# Side-chain changes in a minibinder against a RimJ/RimL N-acetyltransferase

One arginine stands out at this site: from a target helix, it forms salt bridges with aspartates in separate loops of the starting 63-residue minibinder. The target is a RimJ/RimL family protein N-acetyltransferase from Parvibacter caecicola. All structures and outcomes here are model predictions, untested by experiment.

Target sequence: MSSVDERAVALVPCTAEDFEAYYAIRCGKPDIYWMGYTSAPDKDAIRGIFMERLGTVDLAQEGSRKIYMLKAGESTAGWLMLSNLSDGVEVGISLAEDWLGRGLGTEAIRLIKPHAVELGKVVYAQIRDDNVASQRIFLKNGFERTDSYVVKDYPVAGEVKFRRYEYR

Starting binder: VEQSRDRIDLDLRFRDDRFRVTIDRDDPARNARFLVRHRDHRYRIEIDLDRRGRLERVKLRRL

Modelled complex:
């Protein structure tokens, strides 16, 4: 029975060699749109931020971040980030445009959840109210919508509301 | 306030309650208005950035 013809993905800790793949995703239309940009972000600025985030490899230390590449075979399908912050462990995810709509987001969050949960804090995401796909991904992984949110004002997009979702 | 190439971290206090809020450097938002539930209270945190992305204003109040 061929019911196991599932697309296999893996989380791989990010290294400096991943920067070009990471930046390519940051330049994709979905990432630009959901991150509140109007065009591709400046590469040197993104490189500096990327390298700063890679400098923290001990995720158990509060204040640290860790980036993972989502691999589908030899292809990079996306990236995820965990941030060990005082109010919890924040999860971020971005999929490359060609990999959207294939269930990879749900699988990626399933894969990263043990890494986040082992830190012993509430795990959370902040998701735009208009990003239904992302909401479904996190809800399928047992996250719950909360009463907490942040409203941000972007130059072109205007006011955008991000709702906090938590996994306990 | 702690700042780095990666982010701005704010450590805010209301009486015995502490709040830490992070603003990522690659977030193009001009301001952020948080509604945070903590214990039996709700708090509003308002953060304004100048056009260079530097912290210009911070307010914290209990609702």
């Amino acid at each position: 029975m061929s019911s196991v013809d599932e697309r296999a993905v893996a989380l791989v800790p990010c290294t400096a060699e991943d920067f070009e793949a990471y930046y390519a995703i940051r330049c994709g239309k979905p990432d630009i749109y959901w991150m509140g940009y109007t065009s591709a972000p400046d590469k040197d600025a993104i490189r500096g931020i990327f390298m700063e985030r890679l400098g923290t490899v001990d995720l158990a230390q509060e204040g640290s971040r860790k980036i993972y590449m989502l691999k589908a075979g030899e292809s990079t399908a996306g990236w995820l980030m965990l941030s060990n912050l005082s109010d919890g462990v924040e999860v971020g995810i971005s999929l490359a445009e060609d990999w959207l709509g294939r269930g990879l987001g749900t699988e990626a969050i399933r894969l990263i959840k043990p890494h986040a949960v082992e830190l012993g804090k509430v795990v959370y995401a902040q998701i735009r109210d208009d990003n239904v796909a992302s909401q479904r991904i996190f809800l399928k992984n047992g996250f719950e919508r909360t009463d907490s949110y942040v409203v941000k004002d972007y130059p072109v997009a205007g006011e955008v509301k991000f709702r906090r979702y938590e996994y306990r | 306030v702690e700042q780095s190439r990666d982010r701005i971290d704010l450590d805010l206090r209301f009486r015995d309650d502490r709040f830490r809020v992070t603003i990522d450097r690659d977030d193009p938002a001009r301001n952020a208005r948080f509604l945070v539930r903590h214990r039996d209270h709700r708090y509003r945190i308002e953060i304004d950035l100048d056009r260079r992305g530097r912290l210009e204003r911070v307010k914290l109040r209990r609702l």

That arginine, R53, forms a basic patch with target R26 and R65, met by binder D6, D24 and D26. Nearby, the binder's fourth strand pairs backbone to backbone with the target strand around Y149–D153. Each round changes the baseline, the best design so far, and is compared with it.

## 1. A29Q + F34Y

The modelled interface deteriorates sharply with A29Q + F34Y. Binder A29 lay against target K152 and Y154, and binder F34 against target V150. The variant cannot be placed reliably, so crowding by the larger, more polar side chains is only a possibility. Neither change is kept.

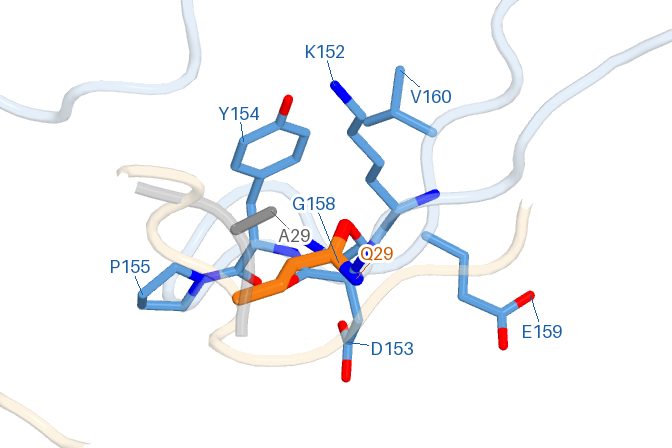
A29Q laid onto the baseline pose near target K152 and Y154, with the old side chain gray, the new one orange and target residues blue. Only one of the repeated predictions is pictured each time, with dashes for its possible hydrogen bonds; some don't hold up in repeat predictions, and the text doesn't count them.

## 2. D26Q + P28E

With D26Q + P28E, predicted affinity is much lower. Glutamine loses binder D26's salt bridges to target R26 and R53 and its backbone hydrogen bond to target Y37. Binder E28 hydrogen-bonds to target T38 but gives up proline's packing on target G36 and Y154. Lost charge pairing and a looser loop may both contribute, and the baseline stands.

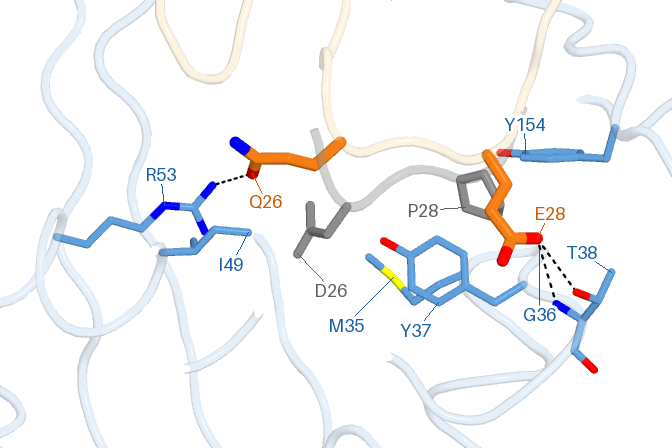
D26Q + P28E with target G36, Y37, T38, R53 and Y154.

## 3. F34T + R37E

F34T + R37E is predicted to weaken binding greatly and is discarded. Threonine offers target V150 less hydrophobic surface, while glutamate reverses the charge of a residue whose backbone bonded to target S148. No dependable pose emerges to show which matters.

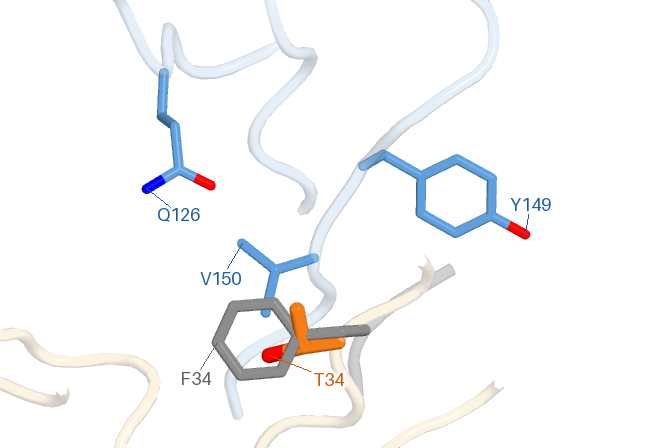
F34T laid onto the baseline pose beside target Y149 and V150.

## 4. R5L + A32Y

The modelled interface improves with R5L + A32Y. Binder A32 only grazed the target strand, whereas tyrosine packs on target V150 and K152, and binder N31 now rests on target D153. Leucine makes less contact than arginine did around target G48 and I49. The added aromatic packing is a plausible cause, though not isolated. This variant becomes the baseline.

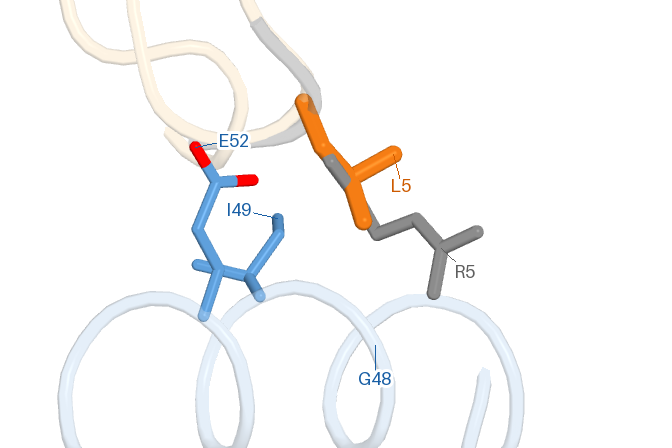
R5L beside target G48, I49 and E52.

## 5. R30M + L35F

R30M + L35F leaves predicted affinity about level. Both positions retain their backbone hydrogen bonds, to target D153 and Y149 respectively, and phenylalanine packs on Y149 as leucine did. Contact with target P155 and the salt bridges of binder D26 drop out, and the contacts do not explain why this costs so little. The baseline is retained.

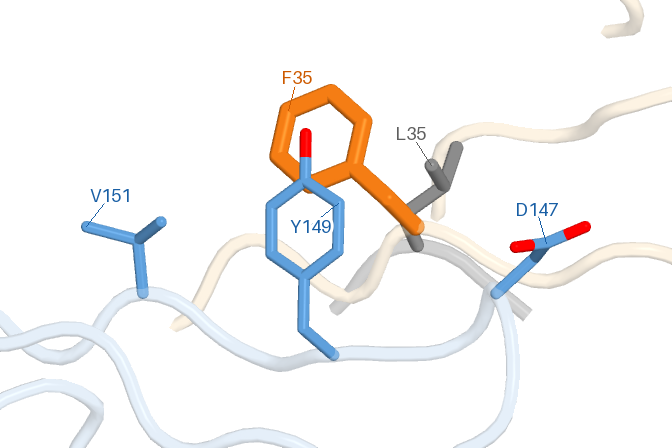
L35F beside target D147, Y149 and V151.

## 6. R30K + Y32L

R30K + Y32L is predicted to diminish binding. Lysine keeps the charge but loses binder R30's backbone bond to target D153 and its packing on target P155. Leucine still reaches target V150 and K152, perhaps covering them less well than a flat ring. Both changes are dropped.

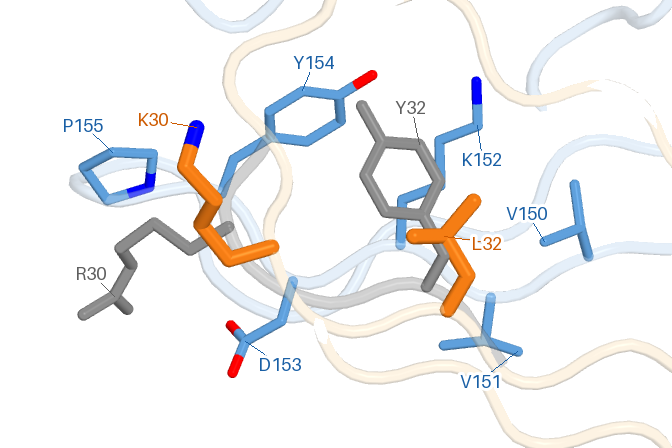
R30K + Y32L along target V150–P155.

## 7. D26A + R33A

Predicted affinity is far lower for D26A + R33A, which is set aside. The alanines remove the charges that paired binder D26 with target R26 and R53, and binder R33 with target E159. No trustworthy pose remains, possibly because separate anchors go at once.

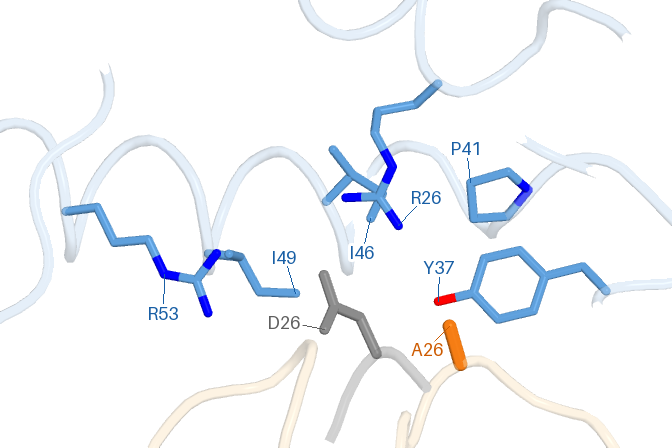
D26A near target R26, Y37, I49 and R53.

## 8. V36A + R37A

The modelled interface holds roughly steady under V36A + R37A. Binder position 36 only brushes target S148 either way. Binder A37 keeps the backbone bond to S148 but loses arginine's salt bridge to target D147, suggesting that this bridge is dispensable. The baseline stays.

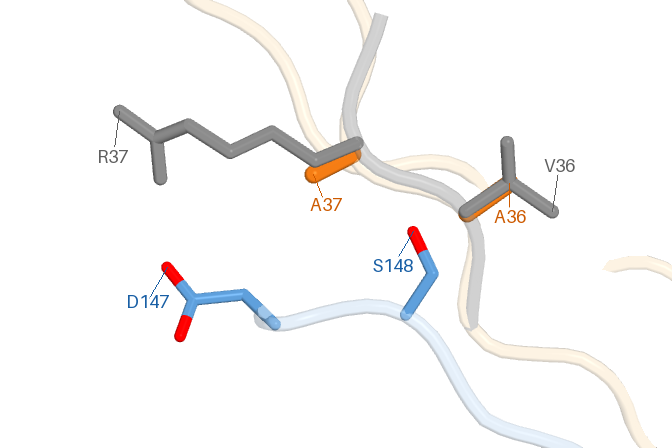
V36A + R37A beside target D147 and S148.

## 9. F34M + V36F

F34M + V36F makes little difference to predicted binding and is not adopted. Methionine takes over the packing on target V150, so a flexible hydrophobic chain seems adequate there. Binder F36 hardly reaches target S148 despite its bulk, and binder R37 loses its backbone bond to that serine.

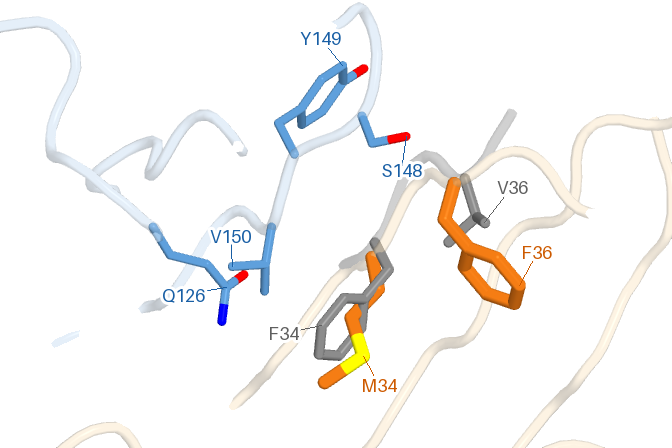
F34M + V36F beside target S148, Y149 and V150.

## 10. D26E + Y32F

Predicted affinity is essentially unchanged by D26E + Y32F. Glutamate keeps the salt bridge to target R26 and the backbone bond to target Y37, although the bridge to target R53 goes. Phenylalanine packs on target V150 and K152 as tyrosine did. Preserving the charge and the ring appears sufficient, but the baseline is not displaced.

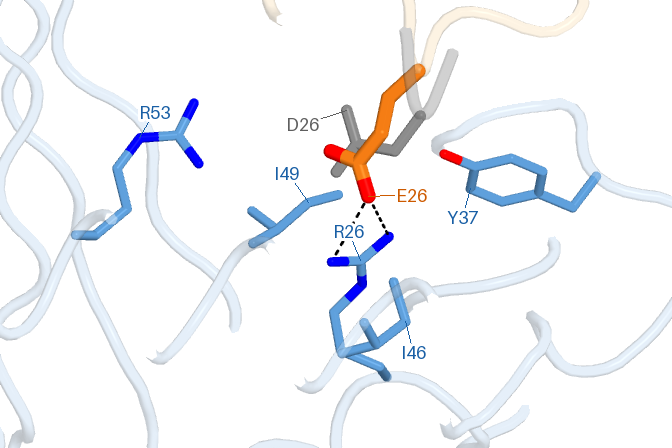
D26E near target R26, Y37, I49 and R53.

## 11. P28L + F34Y

With P28L + F34Y, the modelled interface deteriorates. Proline fitted against target G36, Y37 and Y154; leucine retains only Y37. Binder Y34 still packs on target V150, which hints that A29Q contributed to the lost pose in round 1. Neither change is carried forward.

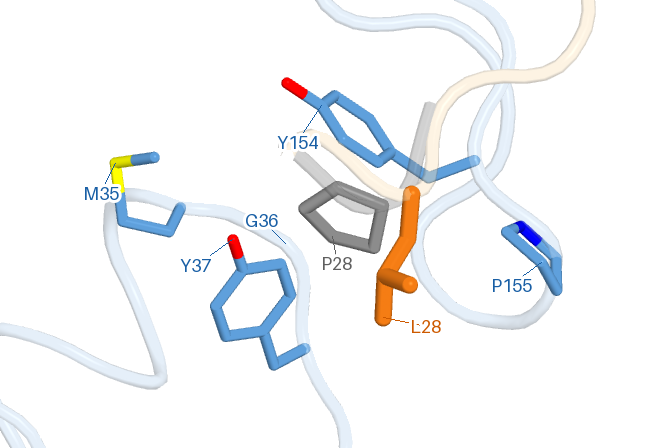
P28L near target G36, Y37 and Y154.

## 12. D26H + D27S

D26H + D27S is predicted to weaken binding severely and is dropped. Histidine keeps only the packing on target I49, losing the links to target R26, R53 and Y37. Serine gives up binder D27's salt bridge to target K152 and hydrogen bond to target Y154. Removing negative charge from a loop facing basic residues is the likely cost.

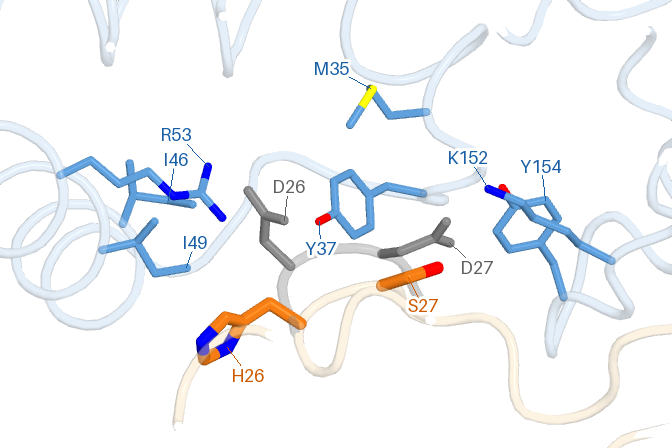
D26H + D27S with target Y37, I49, R53, K152 and Y154.

## 13. S4A + A29K

For S4A + A29K, predicted affinity is much lower, with no reliable pose. Alanine removes the hydroxyl of binder S4, which hydrogen-bonded to target E52, and lysine puts a long, positive chain beside target K152. Together with round 1, this suggests little room at binder position 29. The baseline is unchanged.

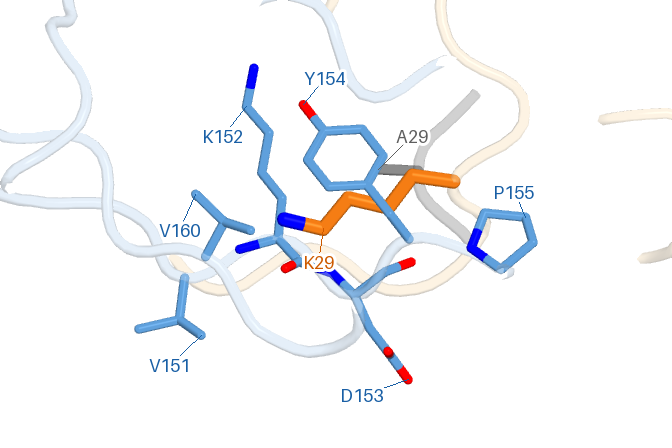
A29K laid onto the baseline pose near target K152 and Y154.

## 14. P28L + R33M

P28L + R33M is predicted to diminish binding. Leucine again misses target G36, though it touches target Y37 and Y154. Methionine keeps the backbone bond to target V151 and adds packing on target Y149, but cannot replace the salt bridge to target E159. The added packing apparently does not compensate, and the pair is discarded.

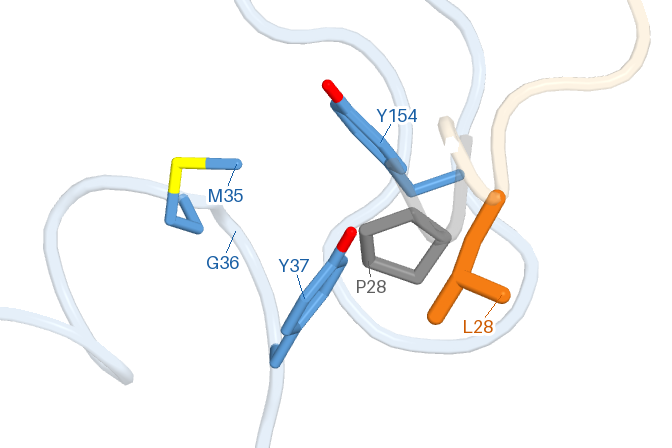
P28L beside target M35, G36, Y37 and Y154.

## 15. L35Y + R37P

L35Y + R37P is predicted to boost binding. Tyrosine keeps the backbone bond to target Y149 and extends its packing to target V151. Proline trades arginine's salt bridge and backbone bond for packing on target D147 and S148, while binder R42 gains a hydrogen bond to the D147 backbone. A closer fit along the strand may outweigh the lost bonds. Both changes enter the baseline.

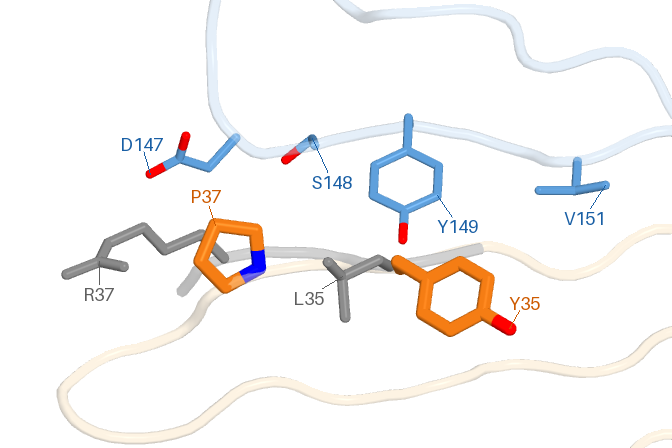
L35Y + R37P with target D147, S148, Y149 and V151.

## 16. R20P + R25G

Predicted affinity is higher with R20P + R25G. Proline packs on target D87 as well as the S86 that arginine touched. Glycine makes only glancing contact with target I49 and R53, but binder D6 gains a backbone bond to R53. Removing positive charge near the basic patch may help, although the changes are not separated. Both are carried forward.

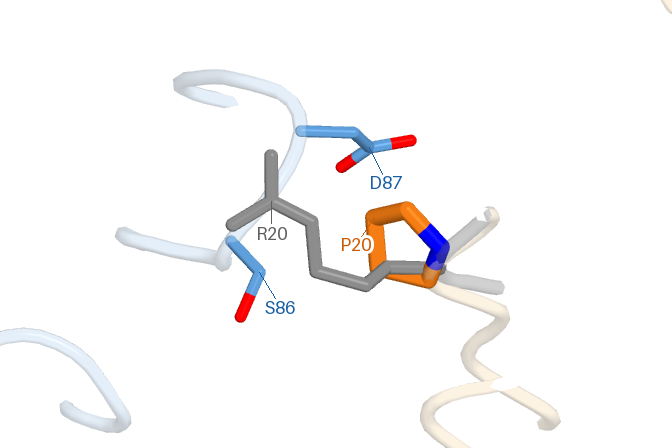
R20P beside target S86 and D87.

## 17. D6F + D26E

The modelled interface deteriorates under D6F + D26E. Binder D6 formed salt bridges with target R53 and R65 and packed on target E52; phenylalanine holds no lasting contact. Binder E26 preserves the aspartate's interactions and was tolerated in round 10, so D6F is the likelier cause. The baseline stands.

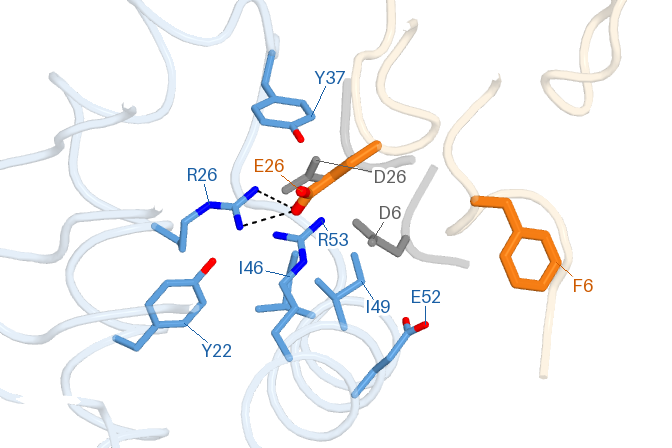
D6F + D26E near target R26, Y37, E52 and R53.

## The final design and the target's preferences

The best design comes from round 16 and carries R5L + R20P + R25G + A32Y + L35Y + R37P. Its predicted affinity is far higher than the starting binder's, and its interface is modelled with confidence.

Final binder: VEQSLDRIDLDLRFRDDRFPVTIDGDDPARNYRFYVPHRDHRYRIEIDLDRRGRLERVKLRRL

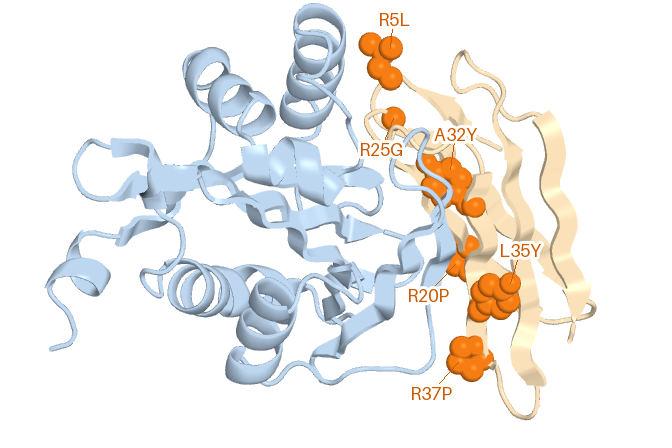
The final complex, with the target pale blue, the binder pale orange and side chains that differ from the start as orange spheres.

Since all changes came in pairs, single-position preferences are inferences. The predictions favor acidic residues at binder positions 6 and 26, facing the target's R26, R53 and R65 patch; glutamate can serve at 26. They also favor keeping binder D27 opposite target K152 and binder R33 opposite target E159. Compact binder P28 and A29 suit the surface around target Y154.

Along the paired strand, the predictions favor aromatic rings at binder position 32, over target V150 and K152, and at 35, over target Y149, with phenylalanine or methionine at 34. Binder position 36 tolerates small or large hydrophobic side chains, and prolines at 20 and 37 fit against the target without needing arginine's charge. The changes to avoid are neutralizing the acidic anchors or binder R33, replacing binder P28, enlarging binder A29, and making binder position 34 more polar.